# Shaping a nanobody against an SCP2 sterol-binding domain

The target, an SCP2 sterol-binding domain-containing protein from an Anaerolineae bacterium: MAVFATSDDFYAVMQVIFDRLIADPGATKDFQSRKMIVRIKGTDPDVEIWLNGKTNPIQASIGPQPGRADLDLLLAVDLLHRILTDQESLRAAFMDGRLKVSGNVFRAMQLADLFRKIEAIYPDVMREQGYAV

The starting binder, a nanobody (VHH): QVQLQESGGGLVQAGDSLRLSCAASGRTFSSLDYGWFRQAPGKEREFVAASFRGNSYADSVKGRFTISRNNAKNTVYLQMNSLKPEDTAVYYCVAARLRYDEETGFYTPNFYWGQGTQVTVSS

Backbone model:
Amino acid sequence: MAVFATSDDFYAVMQVIFDRLIADPGATKDFQSRKMIVRIKGTDPDVEIWLNGKTNPIQASIGPQPGRADLDLLLAVDLLHRILTDQESLRAAFMDGRLKVSGNVFRAMQLADLFRKIEAIYPDVMREQGYAV
Amino acid sequence: QVQLQESGGGLVQAGDSLRLSCAASGRTFSSLDYGWFRQAPGKEREFVAASFRGNSYADSVKGRFTISRNNAKNTVYLQMNSLKPEDTAVYYCVAARLRYDEETGFYTPNFYWGQGTQVTVSS
């Protein structure tokens, strides 16, 4: 059973997470220094989020956006959930092909800091939204 | 199977130049994408440069470092000019084999890392 039944359920959680990250300059400083635009596409449900690290503050957007990302990631939403609850490693998902990429694949390694910042608040936000984590 | 061997590290002074080399094993050299990462003491490994559909660089080294490759020698280089003490780190060569996934139009990367070479920049 998918953790999120609909894309709107996923977006509600991610919006809270992004609002908190952007409100905390220390949380996004490393990502902002990378100067890249990242698109994360999820499946089951189909979702899309954009993180623009080329602006100050960074911008986070939900749903399709015009333009091109420097790096695109593709993964199942349940896999993203397992990564953000420390049940899977980001590196392992890259190595076994469950996380796919388009763009400069070497820059994908620079996302570890951002994922750790999200991981630090994700379980709390999930519980606030009524999920068992 | 890809094996990477870095060389060219050492102790230099601020303002000096240094060239790192990364020798790759096998006949598949030209079919792989290459990059350089570095790791300072107590810090995580950070991106430095990549040769992936053109050259890209971390902002902290842009204009000072240049990645290049010699396909005939199966070697990737990192030319480091105007070195600063904050460039002190172990430098790692990395290669990526990209497998195209026709179902998604995305790539599955496999990464291969060298053992690293120490660069120390004294003031």

Numbering runs sequentially along each chain, without an antibody scheme. All structures and effects on binding here come from computation, not experiment.

The site combines a helical surface, including target V105, F106 and M109, with strands carrying target D72 to L74 and K100 to S102. The binder's framework and CDRs gather around target F106, while CDR3 also reaches the strands. Both chains have an F106. Mutations always refer to the binder, and each design is made from the template, the best design so far.

## CDR3 and the target's strands

Binder A96 rests against target F106, and binder Y107 shares a backbone hydrogen bond with target V101. Which is predicted to bind more strongly, the template or a design with A96F and Y107W?

The template, by far. The variant yields no reliable model of the complex. Phenylalanine may crowd the target's ring, but the larger tryptophan could also be responsible.

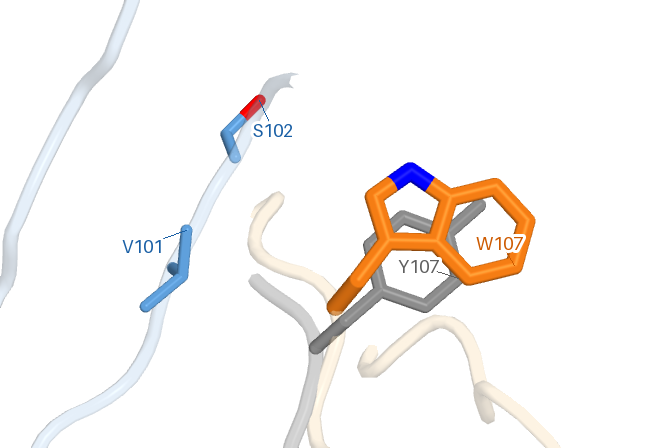
Y107W beside target V101 and S102, with the old side chain gray, the new one orange and target residues blue. Each close-up shows one of several predicted models, with close polar atoms joined by dashes; the text counts only contacts that most of the models share.

Binder F106 lies across target D72, L73, L74, K100, V101 and S102. Does F106N tend to improve or spoil predicted binding?

It spoils it badly, and no convincing complex emerges. Small, polar asparagine probably cannot replace a broad ring covering the strands.

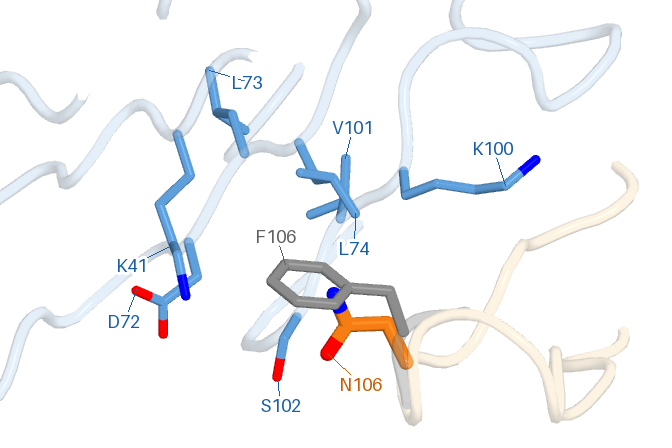
F106N among target D72, L74 and K100 to S102.

F106I replaces that same ring, while F111L replaces one touching target V105, F106 and M109. Is this design expected to bind more tightly or more loosely?

Far more loosely, with no dependable placement on the target. Both positions stay hydrophobic but lose a flat aromatic face, and either loss could matter.

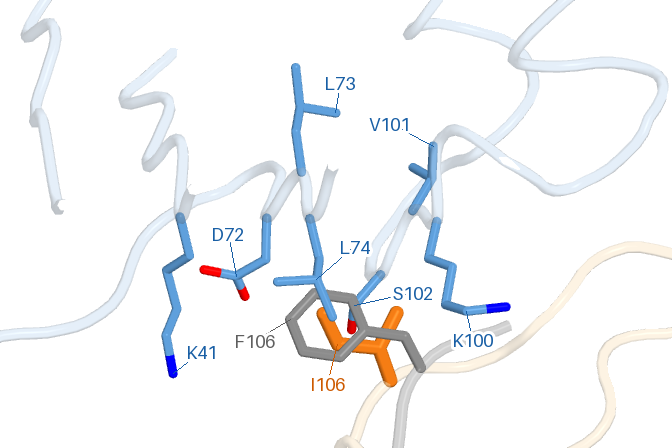
F106I near target D72, L74 and K100 to S102.

## The surroundings of target F106

Binder Y34 and G35 in CDR1 only graze target F106. Are Y34V and G35E together predicted to be beneficial, detrimental or neutral?

Strongly detrimental, leaving the binding arrangement uncertain. Glutamate may force bulk and charge against the target's ring, although losing tyrosine could also unsettle the binder.

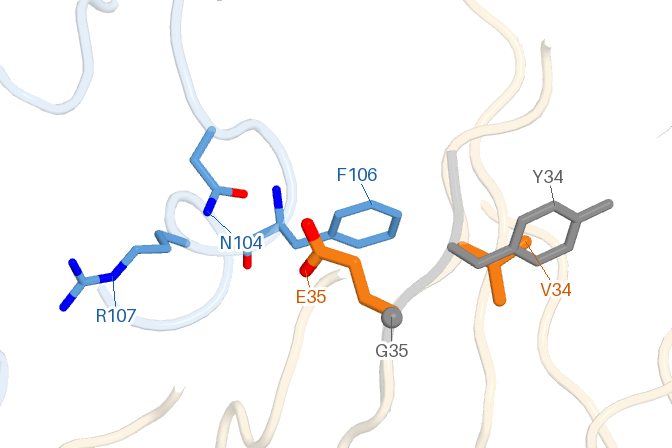
G35E and Y34V, overlaid on the template's pose, near target N104, F106 and R107.

Binder A50 in CDR2 touches target F106, and binder F106 covers the strands. Do A50V and F106L leave predicted affinity intact?

No, it drops sharply, and the model finds no trustworthy fit. Branched valine may crowd the target's ring, or leucine may cover the strands poorly.

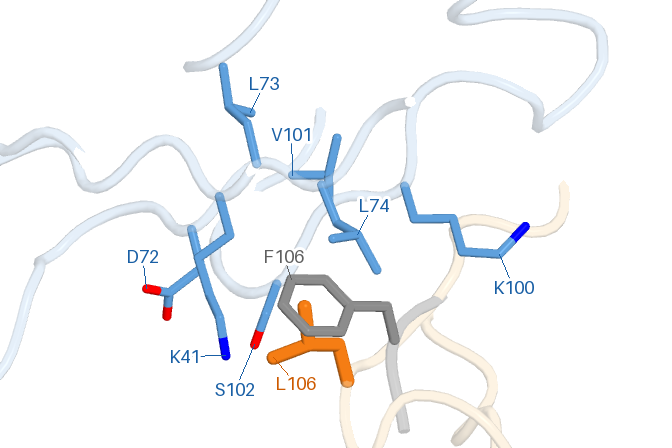
F106L facing target D72, L74 and K100 to S102.

Binder V94 also borders target F106. How does V94M rank against the template in predicted binding?

The template is plainly stronger. M94 still touches target F106, but binder F111 no longer does, suggesting that the longer side chain disturbs the packing around the ring.

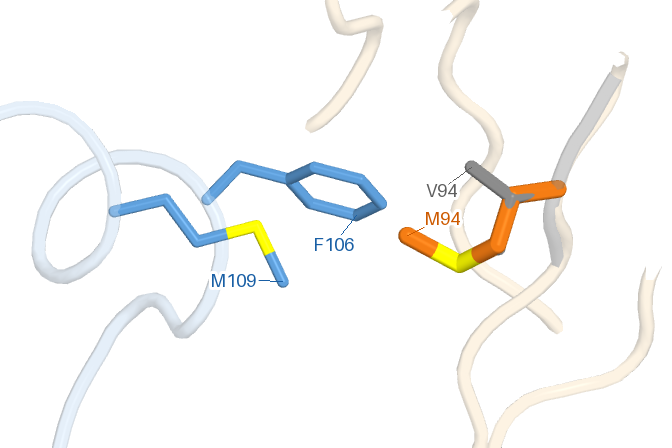
V94M near target F106 and M109, with the old binder overlaid on the new pose.

## CDR3 near target F94, and the other loops

Binder P109 sits against target V101. Would P109A improve or spoil computed binding?

It improves it, and this design becomes the template. A109 only brushes target F94 and M95, while binder T108 gains contact with target K100. Removing proline's backbone constraint may let the loop settle more comfortably.

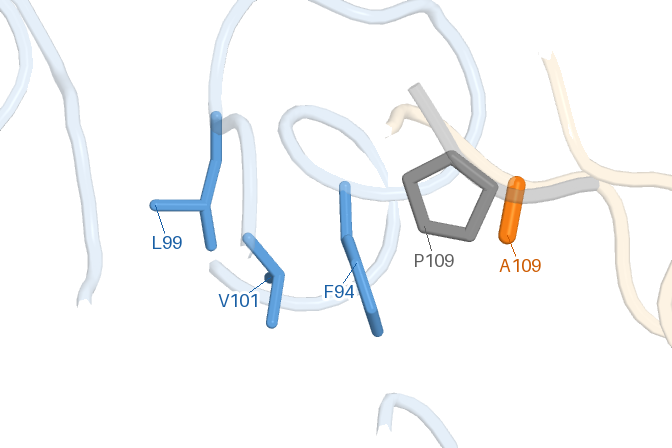
P109A near target F94, L99 and V101.

Neither binder L32 nor Y57 makes lasting contact with the target. With L32Y and Y57E, is the modelled grip tighter or looser?

Looser. Neither new residue engages the target steadily, though binder D59 now meets target K35. These contacts do not explain the decline.

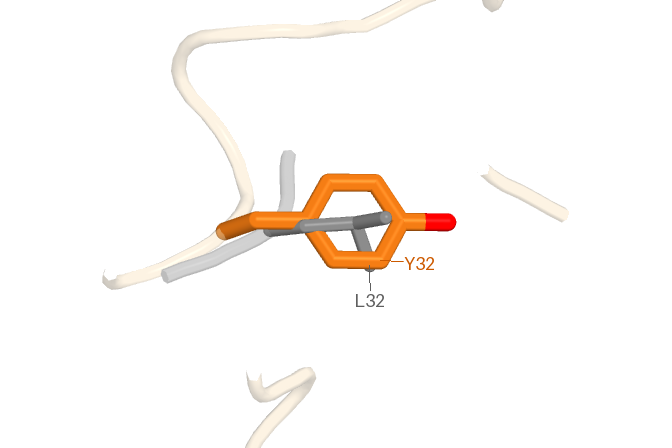
L32Y, with no target residue near enough to show.

Binder G35 grazes target F106, binder S56 hydrogen-bonds to target N104, and binder R99 brushes target M95. Which prediction fits G35R, S56Q and R99F together: beneficial, detrimental or neutral?

Severely detrimental, with no credible complex. Arginine may not fit in glycine's space, and glutamine may overshoot serine's partner, but this design cannot separate the three mutations.

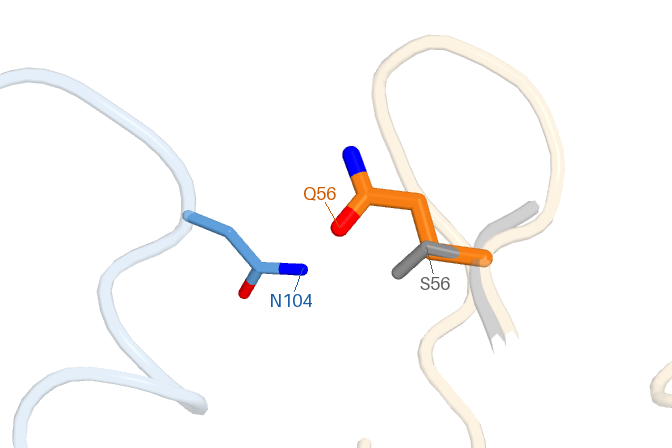
S56Q, overlaid on the template's pose, beside target N104.

Binder V94 touches target F106, binder D101 forms a salt bridge with target K100, and binder A109 skims target F94 and M95. Does computed affinity stay intact with V94D, D101V and A109L?

No, it falls steeply, and the binder's position becomes uncertain. Placing a charge beside a hydrophobic ring, removing the salt bridge and enlarging residue 109 are all plausible causes.

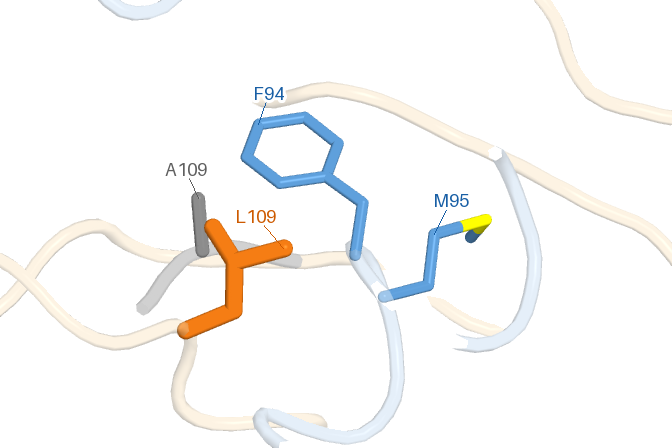
A109L beside target F94 and M95.

Binder D33 lies against target F106, and binder T108 against target G97 and K100. Which should bind more strongly in the model, the template or a design with D33S and T108S?

The variant, so both serines carry forward. S33 keeps the contact with target F106, S108 shifts to target F94, and binder F47 gains a backbone hydrogen bond with target Q110. Binder F106 loses target L73, and binder F111 loses target V105. Removing a charge beside the ring may help, as may the smaller residue at 108.

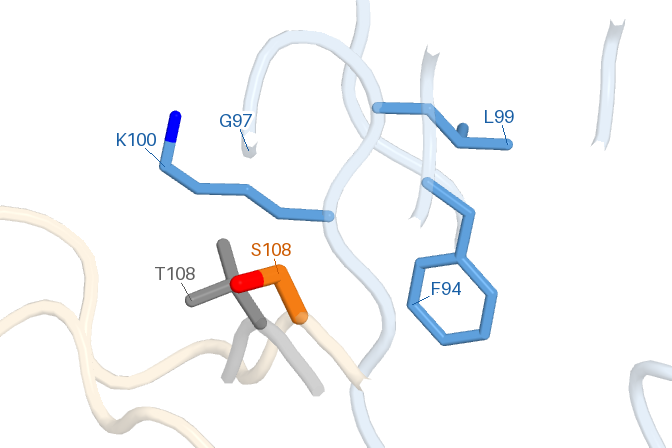
T108S near target F94, G97, L99 and K100.

## The hydrophobic center and its rim

Binder Y34 grazes target F106, binder A50 rests on it, and binder T104 touches target L74. Do Y34P, A50M and T104H improve or spoil the binding prediction?

They spoil it greatly, giving no reliable arrangement. Proline may distort the binder's backbone, while methionine or histidine may be too large.

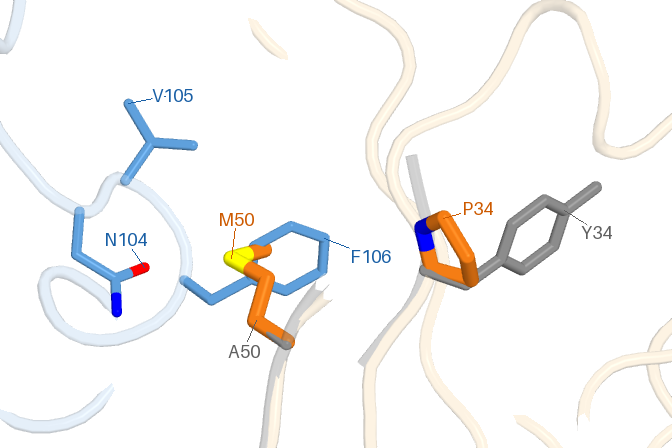
A50M and Y34P, overlaid on the template's pose, near target N104, V105 and F106.

Y34N and A96S alter residues that respectively skim and press against target F106. Is binding predicted to tighten or loosen?

It loosens greatly, and no persuasive fit appears. A more polar lining may suit the target's ring poorly, or the binder's structure may depend on Y34.

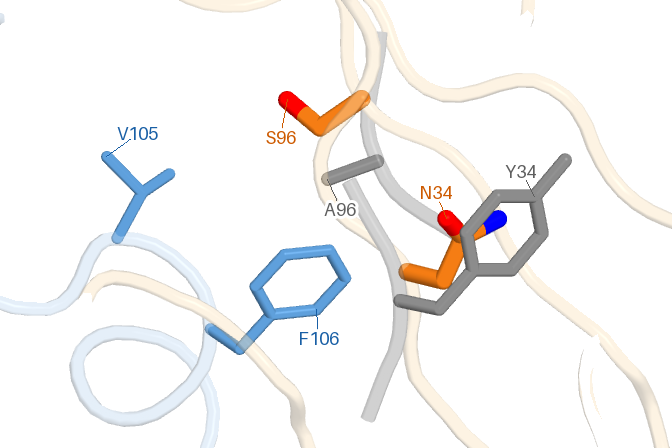
A96S and Y34N near target V105 and F106.

Binder Y100 has no stable target contact, whereas binder N110 touches target M95. Is the computed effect of Y100L with N110R beneficial, detrimental or neutral?

Beneficial, and both join the template. L100 still lacks a steady partner, and R110 stays on target M95. Binder A109 gains a backbone hydrogen bond with target F94, and binder F52 gains contact with target V105. The loop may be better seated, though neither mutation can take the credit alone.

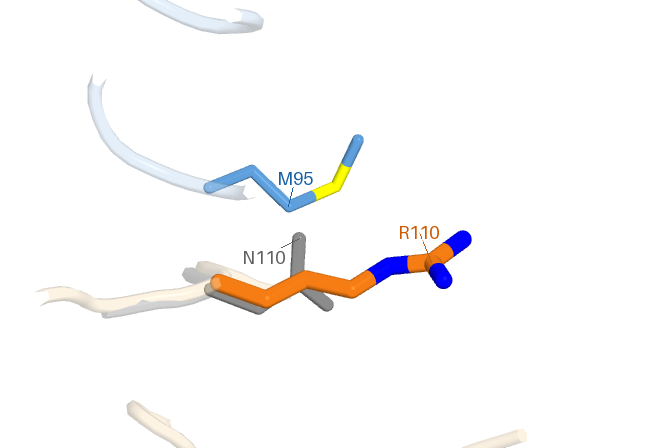
N110R beside target M95.

## The strand surface and the center

Binder F106 now covers target D72, L74, K100, V101 and S102. Does F106Y preserve predicted affinity?

Yes, it is about the same, and the template stays unchanged. Tyrosine touches the same residues, although binder R45 loses a backbone hydrogen bond with target R34. The ring seems to be what matters, with the hydroxyl tolerated.

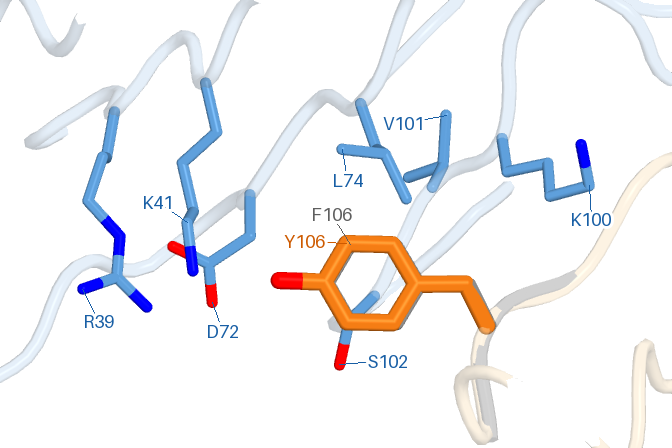
F106Y among target K41, D72, L74 and K100 to S102.

Binder R53 has no steady target partner, binder L98 touches target V105, and binder F106 covers the strands. How does a design with R53K, L98V and F106Y rank in modelled binding?

It appears stronger and becomes the template. K53 has no steady partner either, and Y106 keeps the strand contacts. V98 only grazes target V105, which binder F111 now reaches again. Since F106Y alone changes little, the gain probably involves the other mutations, perhaps because valine makes room for F111.

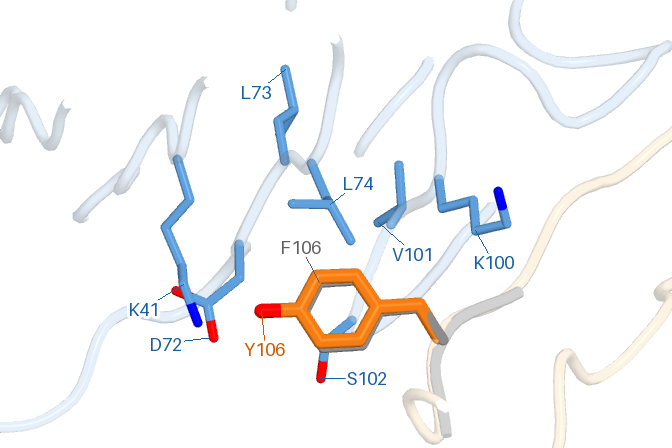
F106Y, from the three-mutation design, near target D72, L74 and K100 to S102.

Binder G35 lies just within reach of target F106. Does G35R by itself improve or spoil expected binding?

It spoils it severely, with no believable complex, and is not kept. As with the earlier designs placing glutamate or arginine here, there seems to be no room for a long, charged side chain.

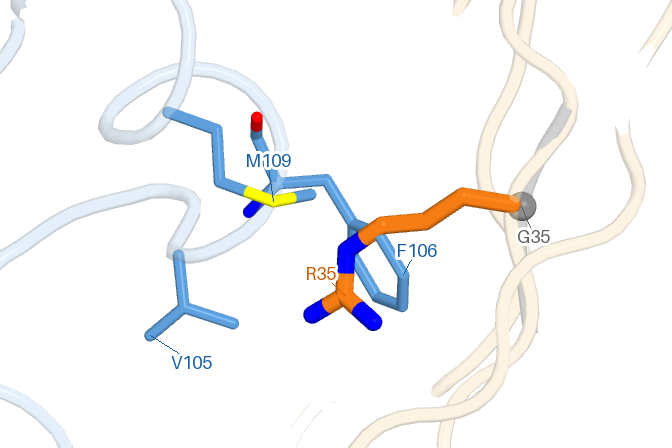
G35R, overlaid on the template's pose, near target V105, F106 and M109.

## What this target asks of a binder

The best design carries D33S, R53K, L98V, Y100L, F106Y, T108S, P109A and N110R. Its modelled interface is confident, and its predicted binding is far better than the starting nanobody's.

Its sequence: QVQLQESGGGLVQAGDSLRLSCAASGRTFSSLSYGWFRQAPGKEREFVAASFKGNSYADSVKGRFTISRNNAKNTVYLQMNSLKPEDTAVYYCVAARVRLDEETGYYSARFYWGQGTQVTVSS

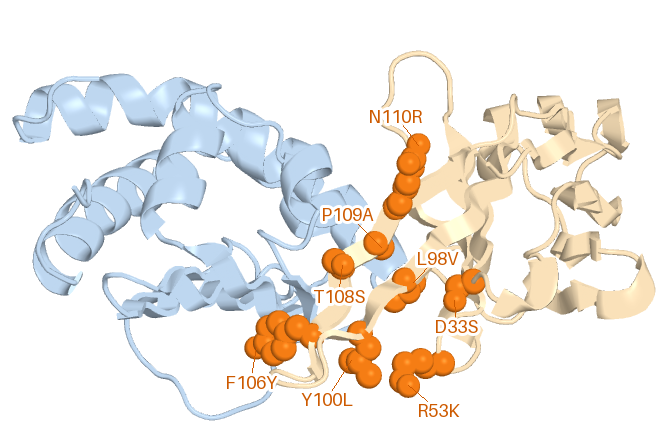
The final complex, with the target pale blue, the binder pale orange and side chains that differ from the start as orange spheres.

The predictions favor a snug, uncharged pocket for target F106. Small binder residues S33, G35, A50, V94 and A96 leave room for the ring, while binder F37, F47, F52 and F111 supply aromatic walls. Binder W113 helps cover target M109.

Over the strands, they favor phenylalanine or tyrosine at binder position 106. Alanine is preferred to proline at binder 109, where the final model has S108 and A109 against target F94. That model also holds backbone hydrogen bonds from binder Y107 to target V101 and binder A109 to target F94. At the rim, binder D101 pairs with target K100, binder E44 with target R116, and binder S56 with target N104, though none of these links is tested alone.

The clearest things to avoid are arginine at binder 35, methionine at 94 and asparagine at 106, each predicted to weaken binding by itself. Designs with several mutations point the same way, with less certainty: keep binder Y34, keep the aromatic rings at 106 and 111, and add neither bulk nor charge around target F106.